# Designing a minibinder against a thaumatin-like protein

Target, thaumatin-like protein: MSDKTFICLLVLFLAVTGGKSDVTFNFENNCLDNVWLSSSPSDGDLDPESGPGTLEIFDMPDPWTGSIWARTKCSANDSNYFSCETGDCRSGNLSCQGPQPTFPVTLLNFDIKQNVVSYEVSLVHGHNIAVRIQPDGGSLVGGSGPCPVVDCIQDISNVCPAPLVAKNENGAYVGCNSACDVLKDCNPNQYTQAFKQLCNLAHIFPGDSTPPLYKCSGAAVLGKITIANPMLETTFENYPKGKLLSRSLRLVQV

Starting binder: GRHGQKFNRANMSEDEMEILIRMIERQMRGLGLPLTAERLRSRLDFYHFPEDMIDKIVDVFRRNQ

Predicted structure:
Amino acid sequence: MSDKTFICLLVLFLAVTGGKSDVTFNFENNCLDNVWLSSSPSDGDLDPESGPGTLEIFDMPDPWTGSIWARTKCSANDSNYFSCETGDCRSGNLSCQGPQPTFPVTLLNFDIKQNVVSYEVSLVHGHNIAVRIQPDGGSLVGGSGPCPVVDCIQDISNVCPAPLVAKNENGAYVGCNSACDVLKDCNPNQYTQAFKQLCNLAHIFPGDSTPPLYKCSGAAVLGKITIANPMLETTFENYPKGKLLSRSLRLVQV
Amino acid sequence: GRHGQKFNRANMSEDEMEILIRMIERQMRGLGLPLTAERLRSRLDFYHFPEDMIDKIVDVFRRNQ
Repeated sequence: MSDKTFICLLVLFLAVTGGKSDVTFNFENNCLDNVWLSSSPSDGDLDPESGPGTLEIFDMPDPWTGSIWARTKCSANDSNYFSCETGDCRSGNLSCQGPQPTFPVTLLNFDIKQNVVSYEVSLVHGHNIAVRIQPDGGSLVGGSGPCPVVDCIQDISNVCPAPLVAKNENGAYVGCNSACDVLKDCNPNQYTQAFKQLCNLAHIFPGDSTPPLYKCSGAAVLGKITIANPMLETTFENYPKGKLLSRSLRLVQV
Repeated sequence: GRHGQKFNRANMSEDEMEILIRMIERQMRGLGLPLTAERLRSRLDFYHFPEDMIDKIVDVFRRNQ
């Protein structure tokens, strides 16, 4: 039952570049559970707690190079030590204070400079939650047309090999480790091929160049959508609660 | 550090609606565009706001014109 609780998070970003404004990110939690957003370096702290249906709008510094990720299944113990089942930052606190996340964790990596944003979804350190980065407007640097979406929204648990499965203390699936981290095999292999087939818009292993690292210039970025695999859309719970109920009723009508 | 501005898309006070409208207006000005009710509605739909909440936020925008 709990093995499916972590397949549904979409993190979106905004880049607003009309005139000389800072880059703006929007983060949408379109899942039924809380997630706890984090960044490294921590000098660009997000408000970590993101409840179901939450939209968080945050201006990022320029320049900024770093990672954003979501921690899952977080709680404080009896001594008020805060920790998470995935993506934990080992701070003991709601706020991360510099350490890299524990793995597995889906990483959103950015390089912001002079109102140009490089962006990627990275599974080099595994996968813990579905994500999508959707630019809003802007121009693809080195090409023509709009800045592309990148994501990994498919259910990785369906292809996670047994040696790479991460489980919590109760034996429930919480994520899928990378072969690079667990097996010390950082080259393309049969494990990375399976992940790439499901999430062809994510970087799977160190040095993965497919898709290319996109750079987006001159854009306000608007994006949101949490998409589960097709089996989960009939129970899809990432819309505001009133809208979700209406969609569920429509899908039952055959 | 910096702090995000958070909104519960299913339940917002009018004060929160006004804050969101000002943030969207700032984004539009950065693009060289005035905020209109039609652009506001389109942006809220893109953020997956419920239709009844979109109506409320657009009404707040119109009252403040």

All structures here are computed rather than measured, so read every effect on binding as a prediction.

## 1. Gln5Asp + Arg43Gln + Glu51Tyr

Gln5Asp + Arg43Gln + Glu51Tyr brings a large predicted loss in complex formation. In the starting binder, Gln5 pairs its backbone with target Ile57, Arg43 forms a salt bridge with target Asp136, and Glu51 rests against target Lys243. The candidate cannot be placed reliably, so losing the salt bridge is only one possible cause. The starting design remains the current lead.

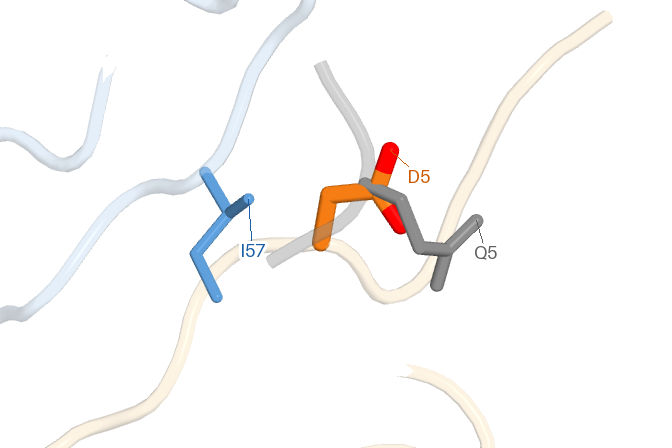
Binder Gln5Asp beside target Ile57, with the old side chain in gray, the new one in orange and the target in blue. The close-ups each come from a single predicted structure, whose polar contacts are dashed; the text goes by what most predictions agree on, which may be fewer bonds.

## 2. Arg2His + Phe7Tyr + Leu31Met

Arg2His + Phe7Tyr + Leu31Met makes predicted binding much weaker. The current lead's Phe7 bonds to the backbone of target Leu55 and lies against Ile57. Its Leu31 meets target Ala220, while its Arg2 only grazes the surface. Tyrosine's hydroxyl may suit the nonpolar patch poorly, but there is no dependable structure to check.

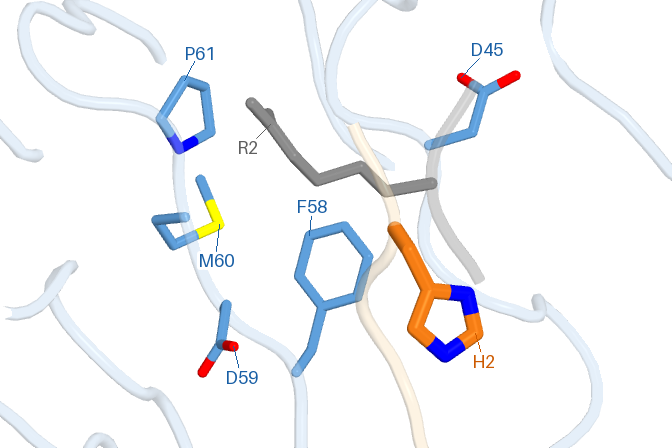
Binder Arg2His, overlaid on the earlier pose, near target Asp45, Phe58 and Asp59.

## 3. His3Ala + Gly4Gln

From what the model says, His3Ala + Gly4Gln likely has little effect on binding. Both old residues make only faint contact. In a shifted pose, binder Ala3 pairs its backbone with target Asp59, and binder Gln4 hydrogen-bonds to target Glu56 and leans on Phe58. Binder Phe46 loses target Leu222, which may offset the additions. The current lead is unchanged.

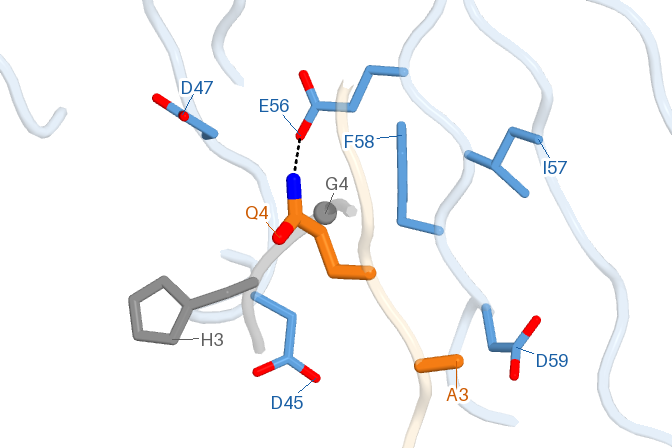
Binder His3Ala + Gly4Gln with target Asp45, Glu56, Phe58 and Asp59.

## 4. Arg9Lys + Arg43Ser + Tyr47Gln

For Arg9Lys + Arg43Ser + Tyr47Gln, the computed consequence is a large loss of binding. Arg9, in a loop of the current lead, forms a salt bridge with target Glu28 and hydrogen bonds with Asn29, Asn30 and Gly53. Binder Tyr47 engages target Asn26 and Leu55, and binder Arg43 pairs with target Asp136. Lysine keeps the charge but lacks arginine's broad array of hydrogen-bond donors. No trustworthy pose emerges, and any of the replacements could be responsible.

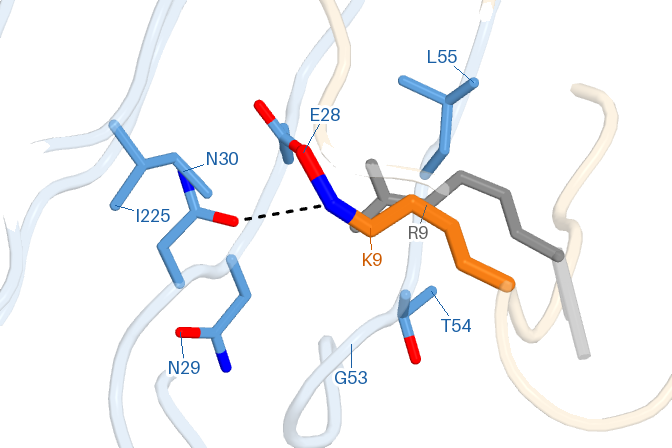
Binder Arg9Lys among target Glu28, Asn29, Asn30 and Gly53.

## 5. Gln5Met + Phe7Tyr + Ala10Ser

Gln5Met + Phe7Tyr + Ala10Ser makes modeled binding far weaker. The current lead's strand residues Gln5 and Phe7 pair with target Ile57 and Leu55, while its Ala10 has no lasting contact. The candidate's placement is uncertain. Phe7Tyr also appears in candidate 2, which casts suspicion on it without isolating it.

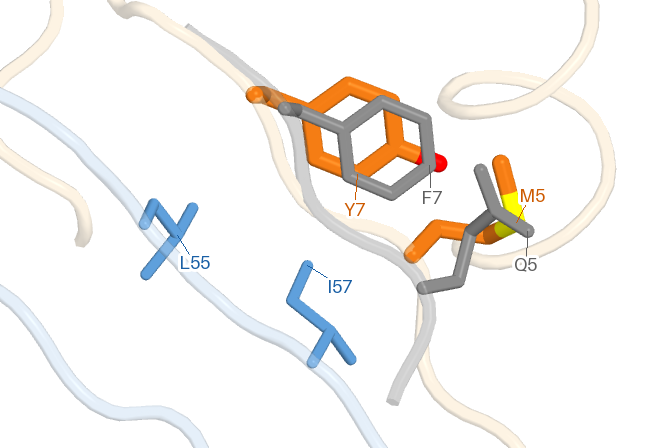
Binder Gln5Met + Phe7Tyr beside target Leu55 and Ile57.

## 6. Gly4Lys + Phe7Ile + Gly30Gln

According to the model, Gly4Lys + Phe7Ile + Gly30Gln likely diminishes binding. The binder shifts: its Lys4 and Arg2 gain salt bridges to target Asp45 and Asp43, and its Gln30 reaches target Ser21. Binder Ile7 keeps the backbone bond but packs against target Leu55 instead of Ile57. Losing the aromatic ring may outweigh the new charge pairs, though the contacts give no clear explanation.

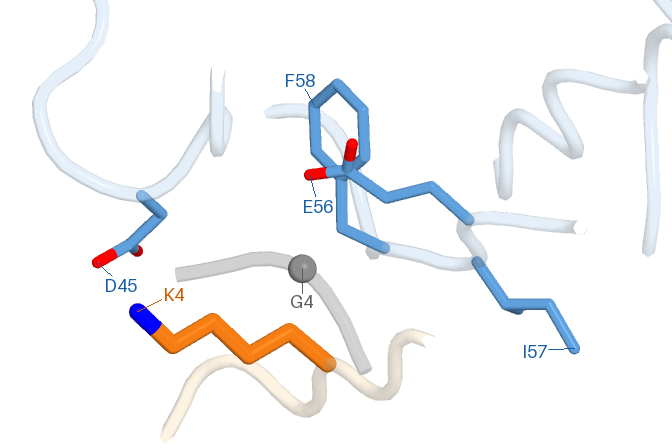
Binder Gly4Lys with target Asp45, Glu56, Ile57 and Phe58.

## 7. Leu20Arg + His48Gln + Phe49Leu

Leu20Arg + His48Gln + Phe49Leu leads to a large predicted loss in complex formation. The current lead's loop residues His48 and Phe49 sit against target Lys224 and Leu55, and Leu20 in its first helix brushes target Ile57. A charge near that hydrophobic spot, or less packing from the loop, could be costly, but the model finds no convincing arrangement.

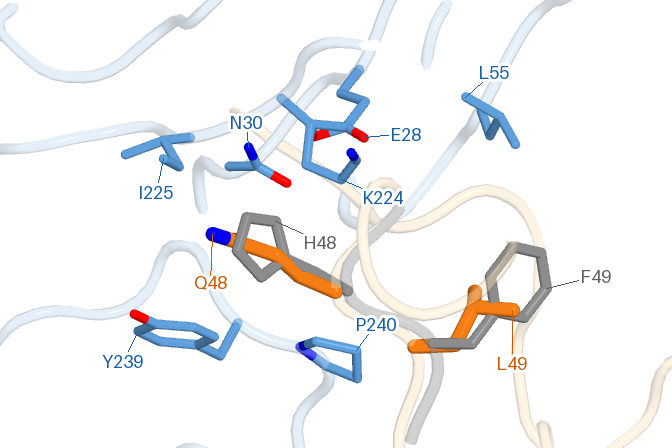
Binder His48Gln + Phe49Leu, overlaid on the earlier pose, near target Glu28, Leu55 and Lys224.

## 8. Gln5Gly + Leu31Lys + Phe46Trp

Gln5Gly + Leu31Lys + Phe46Trp makes predicted binding stronger. Binder Gly5 keeps the backbone bond to target Ile57, and binder Lys31 still meets target Ala220. In the binder's second helix, Trp46 retains target Gln134 and Lys224, trades Leu222 and Gly223 for Phe13 and Asp136, and hydrogen-bonds through its backbone to Lys224.

Elsewhere, binder Gln27 gains target Leu222, while binder Phe7 slips off target Ile57. The larger indole ring plausibly covers its patch better, although its share is not isolated. This candidate becomes the current lead.

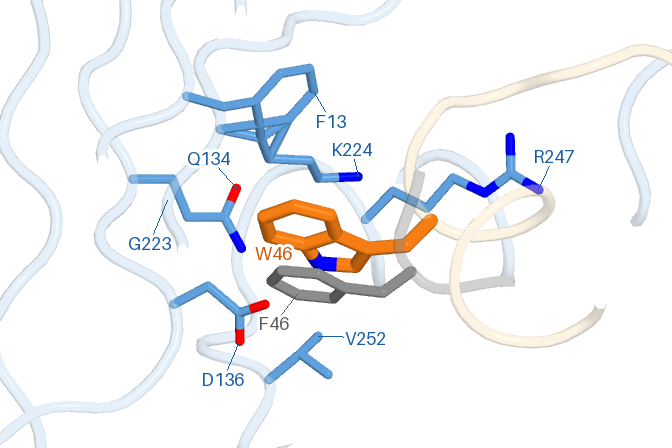
Binder Phe46Trp among target Phe13, Gln134, Asp136 and Lys224.

## 9. Leu20Met + Leu44Gln

The model suggests that Leu20Met + Leu44Gln diminishes binding sharply. Binder Leu20 only skims target Ile57, and binder Leu44 has no consistent target contact, so the interface offers little explanation. The candidate has no reliable pose. One possibility is that these helix leucines support the binder's own fold, which a polar glutamine would disturb.

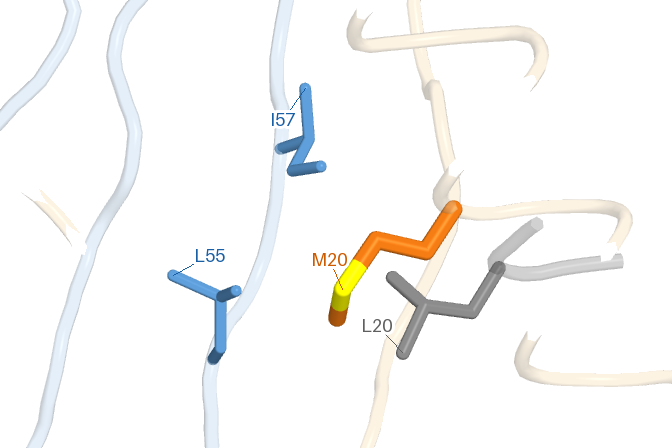
Binder Leu20Met near target Leu55 and Ile57.

## 10. Arg2Lys + Arg26Gln + Arg43Leu

The expected consequence of Arg2Lys + Arg26Gln + Arg43Leu is a large loss of binding. Binder positions 2 and 26 make little or no contact before or after. Binder Leu43, however, gives up arginine's salt bridge to target Asp136 and its packing against Leu222. The pose moves, and binder Gln27 also leaves target Leu222. The missing charge pair seems the likeliest cause.

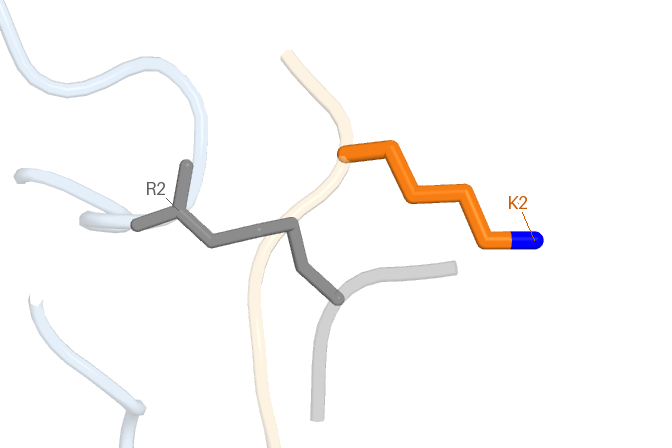
Binder Arg2Lys, with the old binder overlaid on the new pose and no target residue near enough to draw.

## 11. Arg9Met + Lys31Gln + Trp46Phe

Arg9Met + Lys31Gln + Trp46Phe makes computed binding much weaker. Binder Met9 preserves arginine's packing and backbone pairing, but loses the salt bridge to target Glu28 and the side-chain hydrogen bonds. In the altered pose, binder Phe46 lacks tryptophan's contacts with target Phe13 and Lys224, and binder Gln31 leaves target Ala220. Filling the space at position 9 may not be enough, though the other losses could also matter.

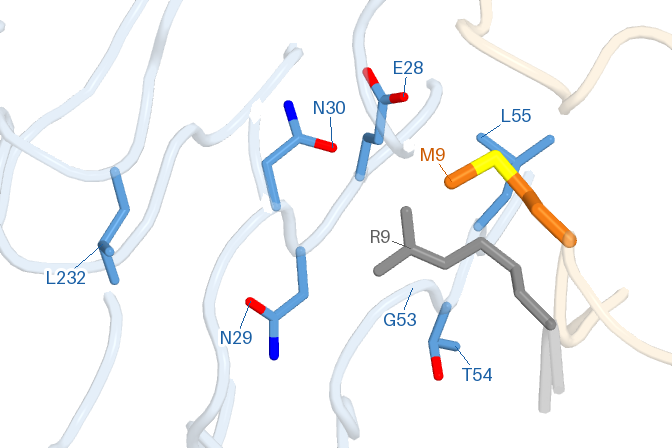
Binder Arg9Met with target Glu28, Asn30, Gly53 and Leu55.

## 12. Arg9Gln + Met28Leu + Asp45Leu

Going by the model, Arg9Gln + Met28Leu + Asp45Leu likely weakens binding greatly. Binder Gln9 hydrogen-bonds to target Glu28, but this shorter, neutral side chain forms no salt bridge and loses the bonds to target Asn29 and Asn30. Replacing binder Asp45 also removes a salt bridge to target Arg247, while binder position 28 stays out of the interface. Lost charge pairing is a reasonable explanation.

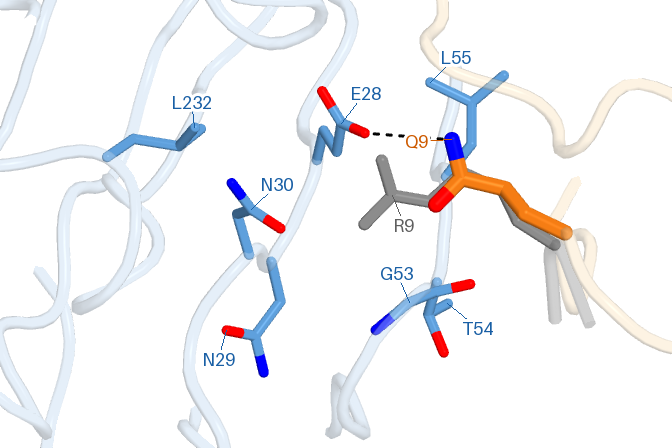
Binder Arg9Gln with target Glu28, Asn29, Asn30 and Gly53.

## 13. His3Arg + Gly4His + Met23His

His3Arg + Gly4His + Met23His makes modeled binding stronger. Binder positions 3 and 4, previously almost idle, now engage the target. Arg3 hydrogen-bonds to the backbone of target Asp45 and lies along Asp47, Glu56 and Phe58, an acidic setting that should suit it. Binder His4 pairs with the backbone of target Ile57 and hydrogen-bonds to Asp59. Binder His23 covers target Ile57, as methionine does.

As the pose adjusts, binder Gly1 and Arg2 gain backbone bonds to target Asp43 and Asp59, and binder Phe7 returns to target Ile57. The longer strand pairing appears to outweigh losing the contacts of binder Gln27 with target Leu222 and binder Asp45 with target Arg247. This candidate becomes the current lead.

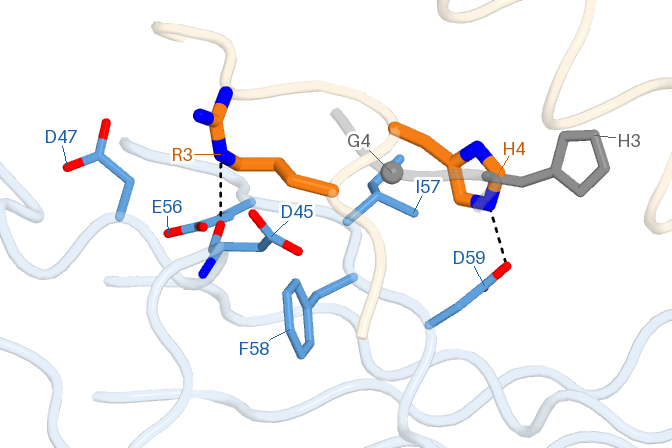
Binder His3Arg + Gly4His, with the old binder overlaid on the new pose, near target Asp45, Asp47 and Glu56 through Asp59.

## 14. Lys6Arg + Arg9Phe + Gln27Arg

Lys6Arg + Arg9Phe + Gln27Arg carries a large predicted loss in complex formation. The current lead's Lys6 forms a salt bridge with target Asp47 and bonds to the backbone of Glu49, while its Gln27 is peripheral. Phenylalanine cannot reproduce binder Arg9's polar network around target Glu28. That is a likely cause, but without a credible pose the effects cannot be separated.

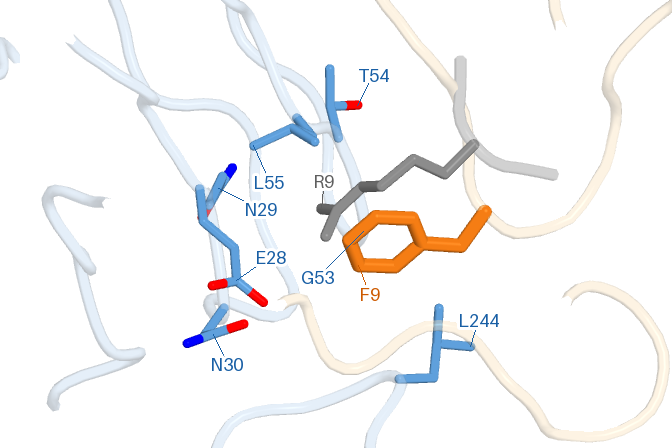
Binder Arg9Phe near target Glu28, Asn30, Gly53 and Leu55.

## 15. Phe7Met + Glu51Gln

From what the model says, Phe7Met + Glu51Gln likely diminishes binding. Binder Met7 holds the backbone bond to target Leu55 but loses the packing against Ile57, and the pose changes. Binder position 51 has no stable contact in either design. This points to position 7, where a flat, rigid ring may seat the strand better than a flexible chain.

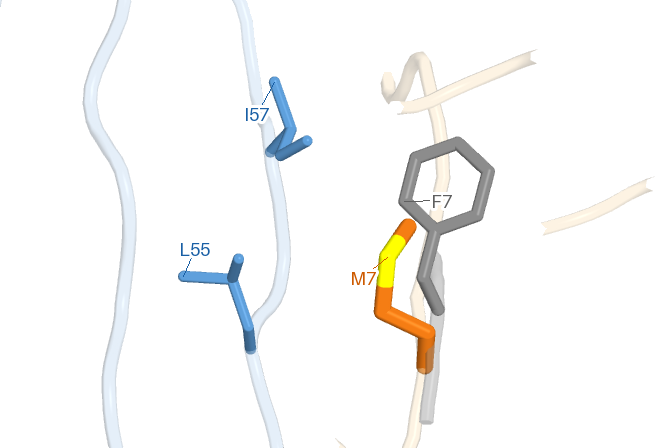
Binder Phe7Met beside target Leu55 and Ile57.

## 16. Arg3Tyr + Trp46Phe + Phe49Met

Arg3Tyr + Trp46Phe + Phe49Met makes predicted binding weaker. The binder's strand rearranges: Tyr3 takes over backbone pairing with target Asp59, while binder Gly1 and His4 lose their backbone bonds to target Asp43 and Ile57. Binder Phe46 drops the bond to target Lys224, and binder Met49 leaves target Leu55. New salt bridges from binder Arg2 to target Asp43 and Asp45 apparently fail to compensate.

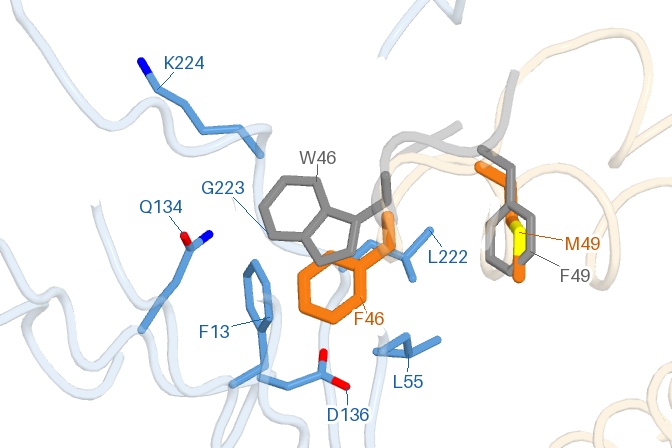
Binder Trp46Phe + Phe49Met with target Phe13, Leu55, Gln134, Asp136 and Lys224.

## 17. Arg2Phe + Arg39Asn

The predicted consequence of Arg2Phe + Arg39Asn for complex formation is a gain. Binder Phe2 keeps arginine's backbone bond to target Asp59, and binder position 39, in the second helix, has no persistent contact either way. The pose shifts, but the contacts do not explain the improvement. Both replacements join the current lead.

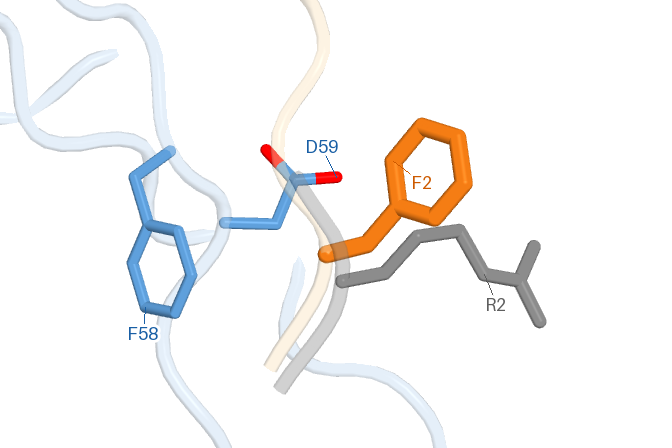
Binder Arg2Phe beside target Phe58 and Asp59.

## The best design

Candidate 17 is the best overall and is predicted to bind far better than the start. It carries Arg2Phe + His3Arg + Gly4His + Gln5Gly + Met23His + Leu31Lys + Arg39Asn + Phe46Trp.

Final binder: GFRHGKFNRANMSEDEMEILIRHIERQMRGKGLPLTAENLRSRLDWYHFPEDMIDKIVDVFRRNQ

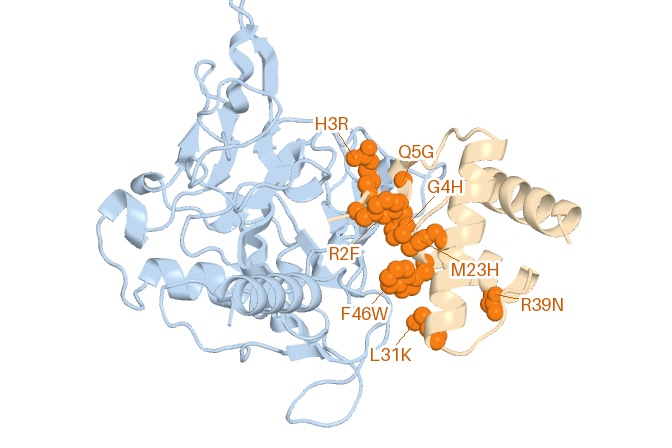
The final complex, with the target in pale blue, the binder in pale orange and side chains that differ from the start as orange spheres.

## What this target wants from a binder

The predictions favor an N-terminal strand whose backbone pairs with target Leu55, Ile57 and Asp59. Glycine is sufficient at binder position 5, while histidine at position 4 adds a hydrogen bond to target Asp59.

They also favor positive side chains facing the target's acids: binder Arg9 at target Glu28, binder Arg3 and Lys6 near target Asp47, and binder Lys31 and Arg43 at target Asp136. Aromatic rings supply much of the packing, with binder Phe7 on target Ile57, binder Tyr47 and Phe49 on target Leu55, and binder Trp46 against target Gln134, Asp136 and Lys224.

In the binder, the predictions argue most consistently against replacing Arg9, Arg43 or Phe7. They also discourage shrinking Trp46, replacing Phe49, or making Leu20 or Leu44 polar. Extra salt bridges do not guarantee better predicted binding. Because every candidate combines replacements, these preferences for single positions remain inferences.